A tryptophan stands out among the phenylalanines and leucines of this largely helical site on an mTERF protein from Vicia faba. The binder is a 63-residue minibinder that meets it with two helices. All structures are computed, so every effect on binding is a prediction that no experiment has tested.

Target sequence: MLKIFTTTALAFLAKRSATKAQWDEKVETFKKWGWSDEQILETFKKHPFCMLVSPSKINAIMDFWVHHLGLDSLDLARAPGILQCSLEKRIIPRASVVQFLISKGLRRKDAGVYTPFVVSEKLFVEKFVKGFEEHSSDLIKLYEEKLNLADGRNGIQLV

Starting binder: SEADAMVEYLLRRLRKLDKRANELQANFDGMSGKEKKAAIKEMKSINKQVQQILVEYLEILTQ

Modelled complex:
């Protein structure tokens, strides 16, 4: 089902939590990670749903992206939909698969960084988990382990 | 204030959209295939209107 943003946008506007001070906090959060005022405004104009992401979530995703993956925070200006993703349920599990592929020489380090994170679950599994016959069982195990850690419940099974 | 009145107008538009989105979601499983396709098209239109409202709010914030 397509995600509908009316309730989240209502909560955002109705609390008047986007007062000038709270807006400034969000802007400073992005600037802390090296974004310019122009990059921030352009991102929000083109991807307004990013306005709904809390400073705490921005910081958590940016910290993982920059410090754990060693990637450029400005990648997220080019693909800001990643800021709307679950860190535990999408970003971390998919990043683990991507890093495995790079470590095995199956994906270039300079390949487009955002595509693995924005494609559907079906397409991600087909291309990145099951698309490498020699490594498919290792990738399935790795991905399932990360998804199960994020879920904290019964195992997710791809097969 | 004028800014407050503008924000209140945006909130009224959002409340209408939220009510309609909730109706579509509540009724979705009982819809025919044709009705489901129409509901998805309307849900996409609702999201575009929410994005426009957020851009209008950004303009208020940055004036």
């Amino acid at each position: 089902m397509l995600k509908i943003f009316t309730t989240t946008a209502l909560a955002f506007l109705a609390k008047r939590s986007a007062t000038k001070a709270q807006w400034d906090e969000k802007v400073e959060t992005f600037k802390k990670w090296g974004w310019s005022d122009e990059q921030i405004l352009e991102t929000f104009k083109k991807h307004p749903f990013c306005m709904l992401v809390s400073p705490s979530k921005i910081n958590a995703i940016m910290d993982f992206w920059v410090h754990h993956l060693g990637l450029d925070s400005l990648d997220l200006a080019r693909a800001p939909g990643i800021l709307q993703c679950s860190l535990e349920k999408r970003i971390i599990p998919r990043a683990s698969v991507v890093q495995f592929l790079i470590s095995k020489g199956l994906r270039r380090k300079d390949a487009g960084v955002y595509t693995p994170f924005v494609v559907s679950e079906k397409l991600f599994v087909e291309k990145f988990v099951k698309g490498f016959e020699e490594h498919s069982s290792d990738l399935i195990k790795l991905y399932e382990e990360k998804l199960n850690l994020a879920d904290g419940r019964n195992g997710i099974q791809l097969v | 204030s004028e800014a407050d009145a503008m924000v209140e107008y945006l909130l009224r538009r959002l409340r209408k959209l939220d009510k309609r989105a909730n109706e579509l979601q509540a009724n979705f499983d009982g819809m025919s295939g044709k009705e489901k396709k129409a509901a998805i098209k309307e849900m996409k239109s609702i999201n575009k209107q929410v994005q426009q409202i957020l851009v209008e709010y950004l303009e208020i914030l940055t004036q």

Each variant is compared with the baseline, the best design so far. Substitutions are always in the binder.

We begin with glutamine in place of Val50 and tyrosine in place of Leu58. Val50 lies against the target's Phe5, Thr6 and Phe49, and Leu58 against its Trp23, Phe44, Lys45 and Met51. The modelled interaction gets much weaker, and no reliable binding arrangement emerges. Added polarity or bulk may disturb these hydrophobic contacts, but neither substitution can be blamed alone.

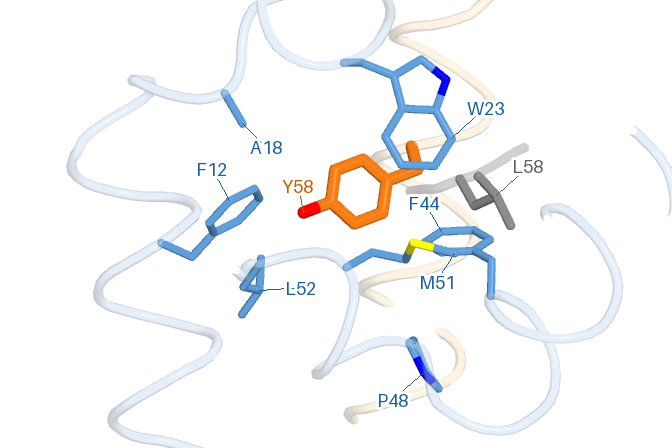
Tyrosine in place of Leu58 near the target's Trp23, Phe44 and Met51, with the old side chain gray, the new one orange and target residues blue. These views use one predicted model apiece and draw its polar contacts as dashes; some don't hold up in repeat predictions, and the text doesn't count them.

Next come histidine in place of Ala21, which grazes the target's Ile4 and Thr6, and arginine in place of Gln51, which rests on its Pro48 and Phe49. Together they weaken the modelled interaction. His21 reaches Ile4 and Arg51 keeps the glutamine's partners, but the binder's Asn47 loses its hydrogen bond to the target's Phe5 backbone, a possible cause.

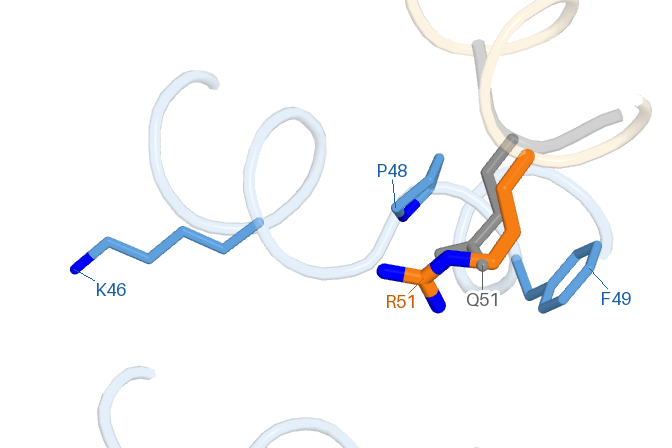
Arginine in place of Gln51, beside the target's Pro48 and Phe49.

Another pair puts methionine in place of Leu11, which touches the target's Leu13 and Ala14, and glutamine in place of Leu61, which touches its Trp23. The modelled interaction holds steady. Both new residues keep those partners, suggesting that neither position strictly needs leucine.

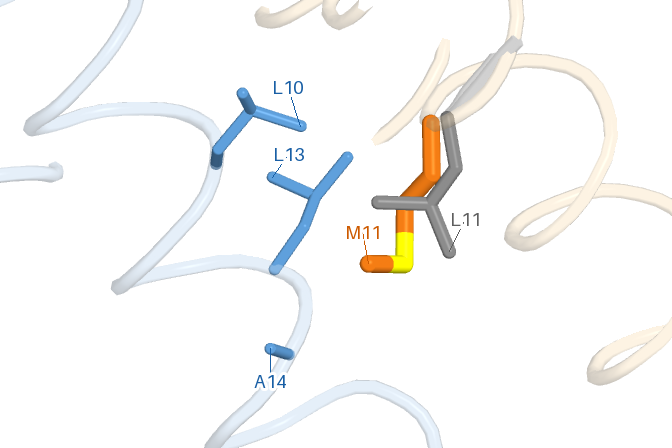
Methionine in place of Leu11, near the target's Leu13 and Ala14.

Lysine in place of Ala5 alters a position with no lasting target contact. The modelled interaction is essentially unchanged. Lys5 also finds no partner, and the salt bridge from the binder's Asp4 to the target's Arg16 disappears, apparently at little cost.

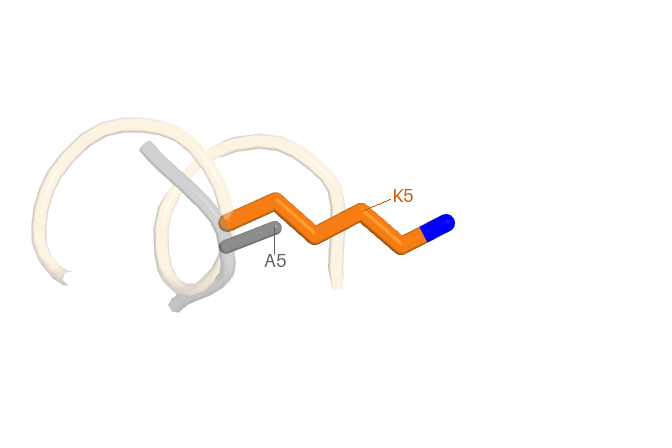
Lysine in place of Ala5, with no target residue close enough to draw.

Now consider histidine in place of Leu54, which sits among the target's Phe12, Pro48, Phe49 and Leu52. The modelled interaction becomes far weaker, and the binder cannot be placed with confidence. Histidine's ring nitrogens need hydrogen-bond partners, which this greasy patch probably cannot supply.

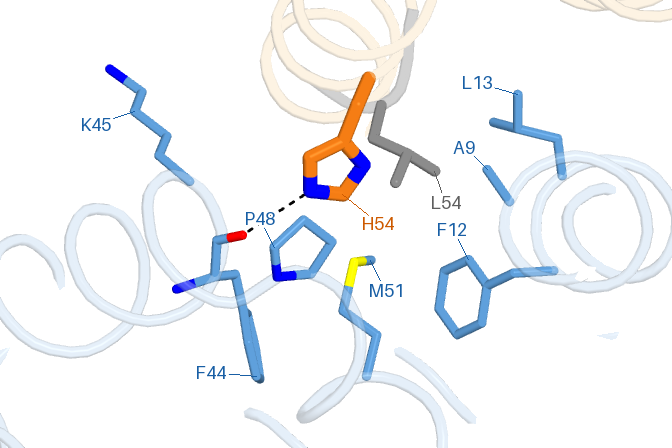
Histidine in place of Leu54, near the target's Phe12, Pro48 and Met51.

Phenylalanine in place of Leu54 probes the same patch, and the modelled interaction stays about level. The ring gives up the target's Phe49 but reaches its Ala9, Leu13 and Met51, while the binder's Asn47 loses its hold on the target's Ile4 and Phe5. A nonpolar ring seems to fit, with gains and losses cancelling.

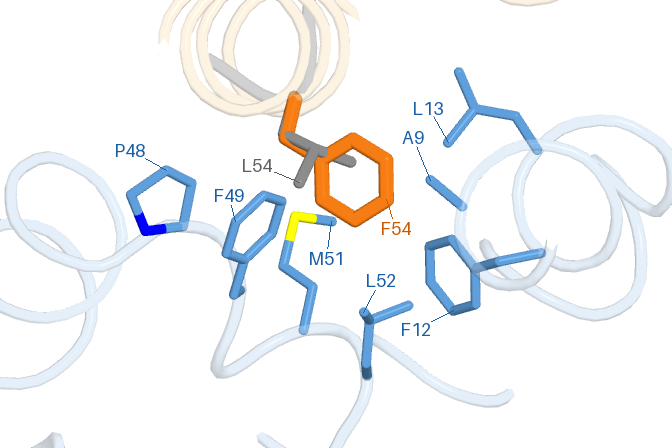
Phenylalanine in place of Leu54, among the target's Ala9, Phe12, Leu13 and Leu52.

Glutamine in place of Asn47 lengthens a side chain that hydrogen-bonds to the target's backbone at Lys3 and Phe5 and touches its Ile4 and Phe49. The modelled interaction weakens. Only the Phe49 contact survives, so the extra methylene probably carries the amide out of register with the backbone.

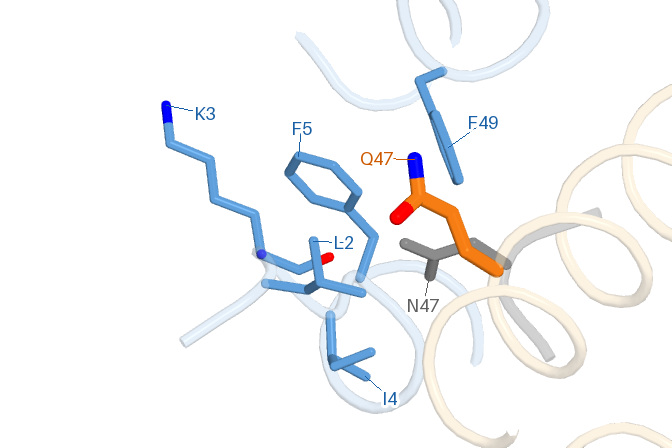
Glutamine in place of Asn47, beside the target's Lys3, Ile4, Phe5 and Phe49.

With lysine in place of Arg15, which leans on the target's Leu10, the modelled interaction hardly moves. Lysine makes the same contact, plausibly because both residues offer a long hydrocarbon stem.

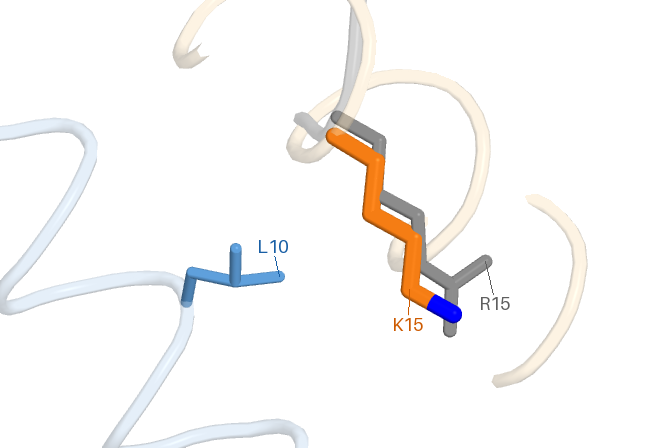
Lysine in place of Arg15, next to the target's Leu10.

Glutamate in place of the binder's Leu10 changes a residue that only brushes the target's Leu13. The result is a weaker modelled interaction. Glu10 is just as peripheral, so the contacts offer no explanation, though a charge beside a hydrophobic surface may be unfavorable.

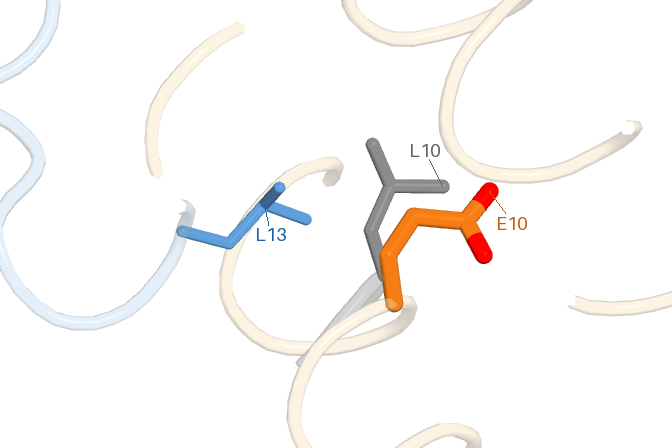
Glutamate in place of the binder's Leu10, near the target's Leu13.

Asparagine in place of Gln51 shortens the side chain lying over the target's Pro48 and Phe49. The modelled interaction loses strength. Both contacts persist, but the binder's Leu54 parts from the target's Phe12, hinting at a shift in how the helix sits.

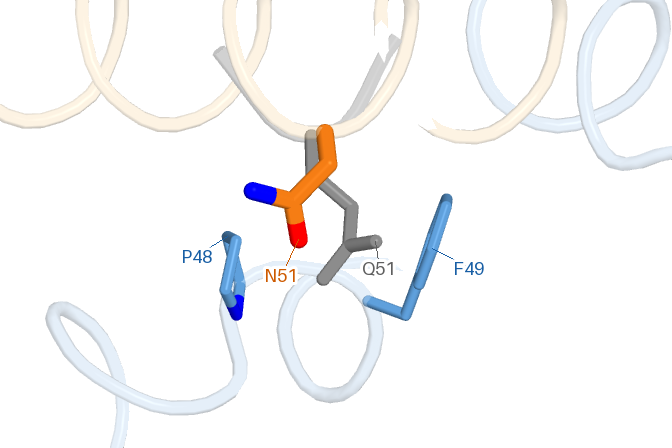
Asparagine in place of Gln51, by the target's Pro48 and Phe49.

Phenylalanine in place of Leu14 enlarges a residue nestled against the target's Ala9 and Leu10. This makes the modelled interaction weaker. The ring adds the target's Leu13, yet the binder's Leu54 loses Phe12 and Leu52, and its Asn47 loses the bond to Phe5. Bulk on the first helix may pry the second from its seat.

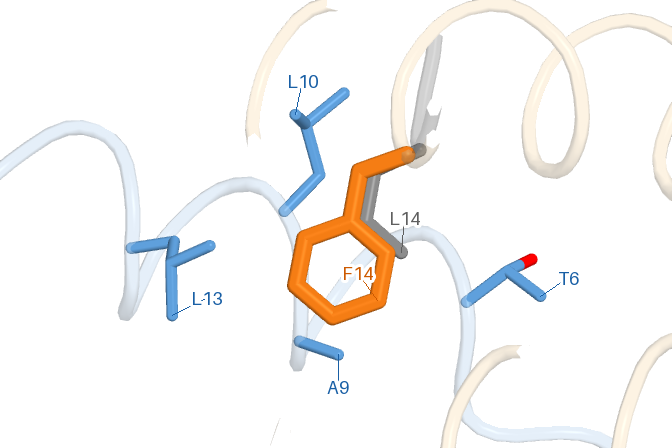
Phenylalanine in place of Leu14, near the target's Ala9, Leu10 and Leu13.

Arginine in place of Leu61 revisits the contact with the target's Trp23. The modelled interaction gets stronger, and this variant becomes the baseline. Arg61 still lies against the tryptophan and also hydrogen-bonds to the target's Ala18 backbone, while the binder's Tyr57 gains Trp23. A long stem ending in a hydrogen-bond donor probably serves both surfaces.

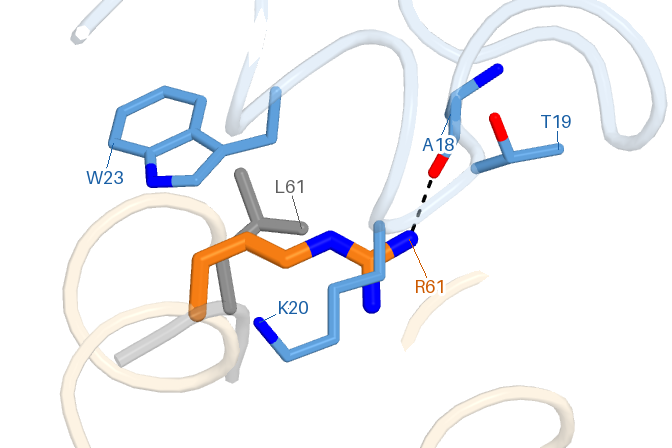
Arginine in place of Leu61, with the target's Ala18 and Trp23.

On that background come leucine in place of Phe28, which touches the target's Met1, and arginine in place of Lys44, which touches its Leu2. The modelled interaction strengthens, and both substitutions join the baseline. Leu28 has no persistent partner and Arg44 simply keeps Leu2, so the contacts neither explain the gain nor show which substitution earns it.

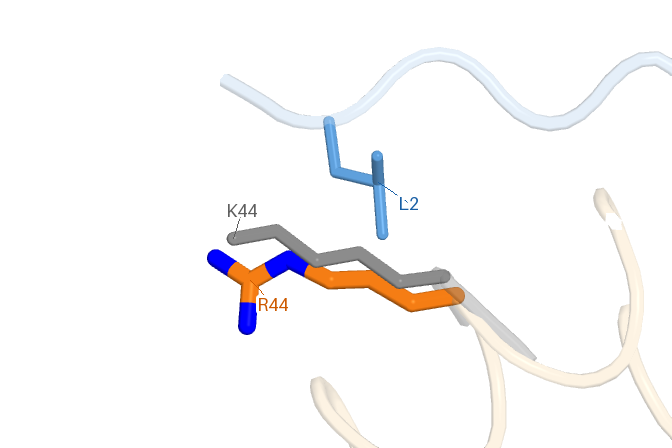
Arginine in place of Lys44, beside the target's Leu2.

Take alanine in place of Leu14 together with phenylalanine in place of Arg61. Leu14 now covers the target's Thr6, Ala9 and Leu10, while Arg61 bonds to its Ala18 and touches Lys20 and Trp23. The modelled interaction is much weaker. Ala14 scarcely reaches the target, and Phe61 meets Thr19 and Lys20 but loses both Trp23 and the hydrogen bond. Either loss could contribute.

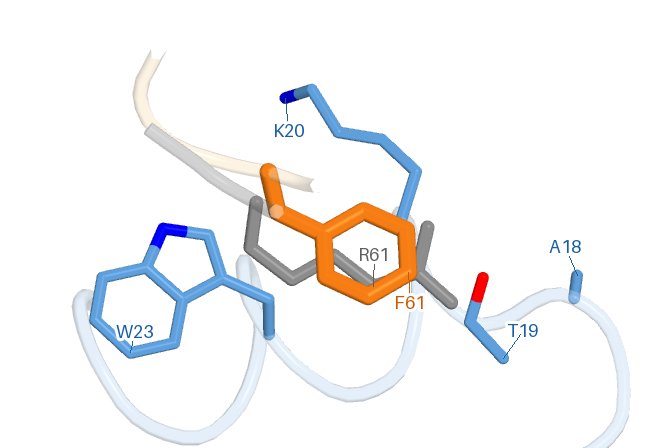
Phenylalanine in place of Arg61, near the target's Thr19, Lys20 and Trp23.

Isoleucine in place of Leu54 swaps isomers amid the target's Phe12, Pro48, Phe49, Met51 and Leu52. The modelled interaction weakens sharply. Ile54 keeps all but Phe12, and the binder's Thr62 leaves the target's Leu41. Branching next to the backbone probably spoils a fit that leucine and phenylalanine, which branch farther out, both manage.

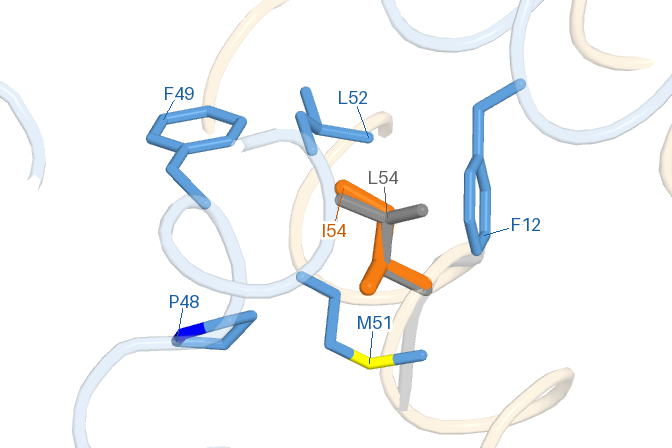
Isoleucine in place of Leu54, among the target's Phe12, Pro48, Phe49 and Leu52.

Arginine in place of Leu11 changes a residue that now touches only the target's Leu13. A stronger modelled interaction results, and the substitution is carried forward. Arg11 keeps that contact, hydrogen-bonds to the Leu13 backbone and reaches the target's Lys15. The new bond, which methionine's side chain could not make, is a likely reason.

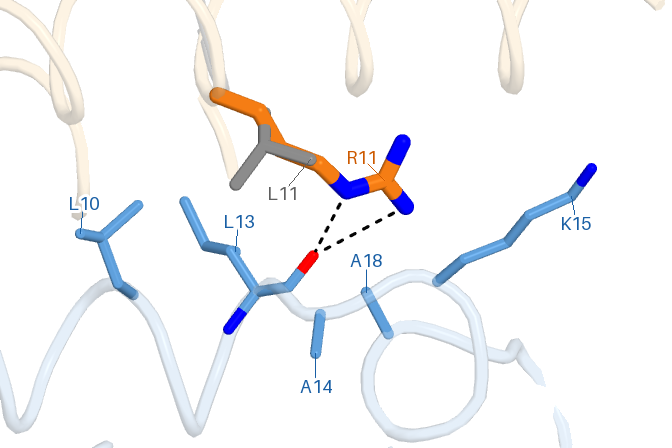
Arginine in place of Leu11, alongside the target's Leu13 and Lys15.

Tryptophan in place of Arg61 replaces a side chain that bonds to the target's Ala18 and lies along its Thr19, Lys20 and Trp23. The modelled interaction becomes far weaker. The packing partners remain, but the hydrogen bond goes and the binder's Arg11 and Leu14 also lose contacts. Aromatic bulk seems a poor exchange for that bond.

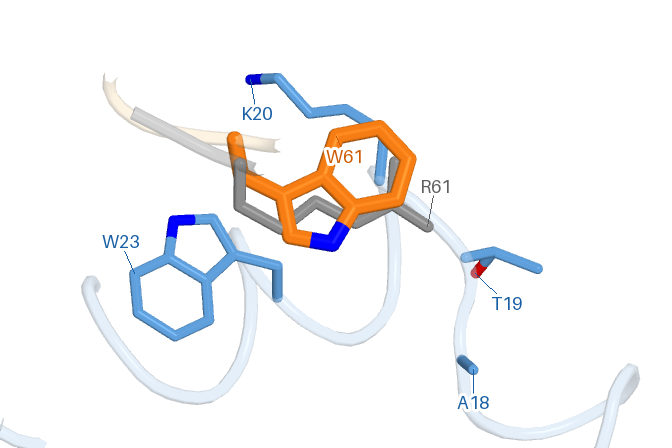
Tryptophan in place of Arg61, near the target's Ala18, Lys20 and Trp23.

Asparagine in place of Tyr57 removes a ring spanning the target's Phe12, Leu13, Ala18 and Trp23. The modelled interaction gets much weaker. Asn57 retains only Leu13, presumably being too short and polar to cover this surface.

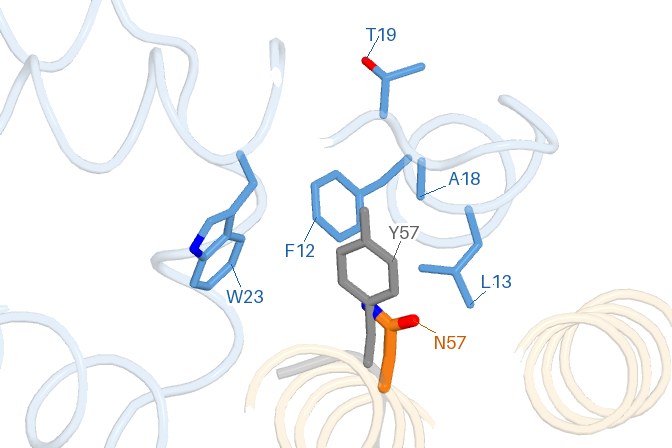
Asparagine in place of Tyr57, near the target's Phe12, Leu13 and Trp23.

The best design overall therefore carries Arg11, Leu28, Arg44 and Arg61. Its modelled interaction is much stronger than that of the starting binder, and its interface is predicted with confidence.

Final binder: SEADAMVEYLRRRLRKLDKRANELQANLDGMSGKEKKAAIKEMRSINKQVQQILVEYLEIRTQ

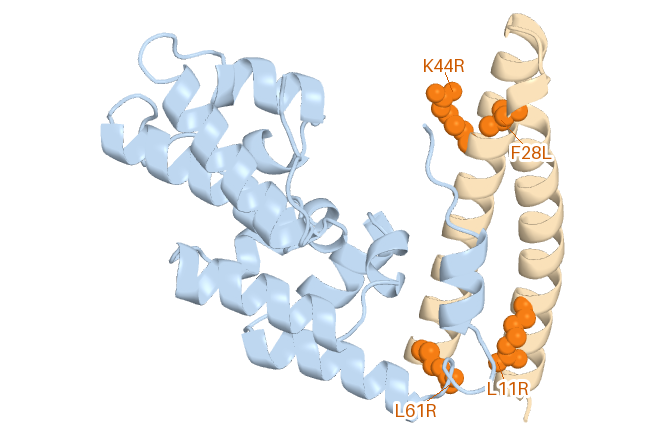
The final complex, with the target pale blue, the binder pale orange and the side chains that differ from the start as orange spheres.

What does this target want? The predictions favor a closely fitted hydrophobic center: binder Leu54 on the target's Phe12, Pro48 and Phe49, with phenylalanine an acceptable alternative; Tyr57 across its Leu13 and Trp23; and Leu14 on its Ala9 and Leu10. The binder's Val50 and Leu58 belong to this center too, though they are only tested together.

Around it, the predictions favor side chains that reach the target's backbone: arginine at binder position 11 for Leu13, arginine at 61 for Ala18, and asparagine at 47 for Lys3 and Phe5. The binder's Asp18, never varied, hydrogen-bonds to the target's Thr6 and Thr7. Glutamine suits binder position 51, and Leu28 and Arg44 are favored as a pair.

The models argue against histidine or isoleucine at binder position 54, a small polar residue at 57, an aromatic ring at 14 or 61, glutamate at 10, and a longer amide at 47 or a shorter one at 51.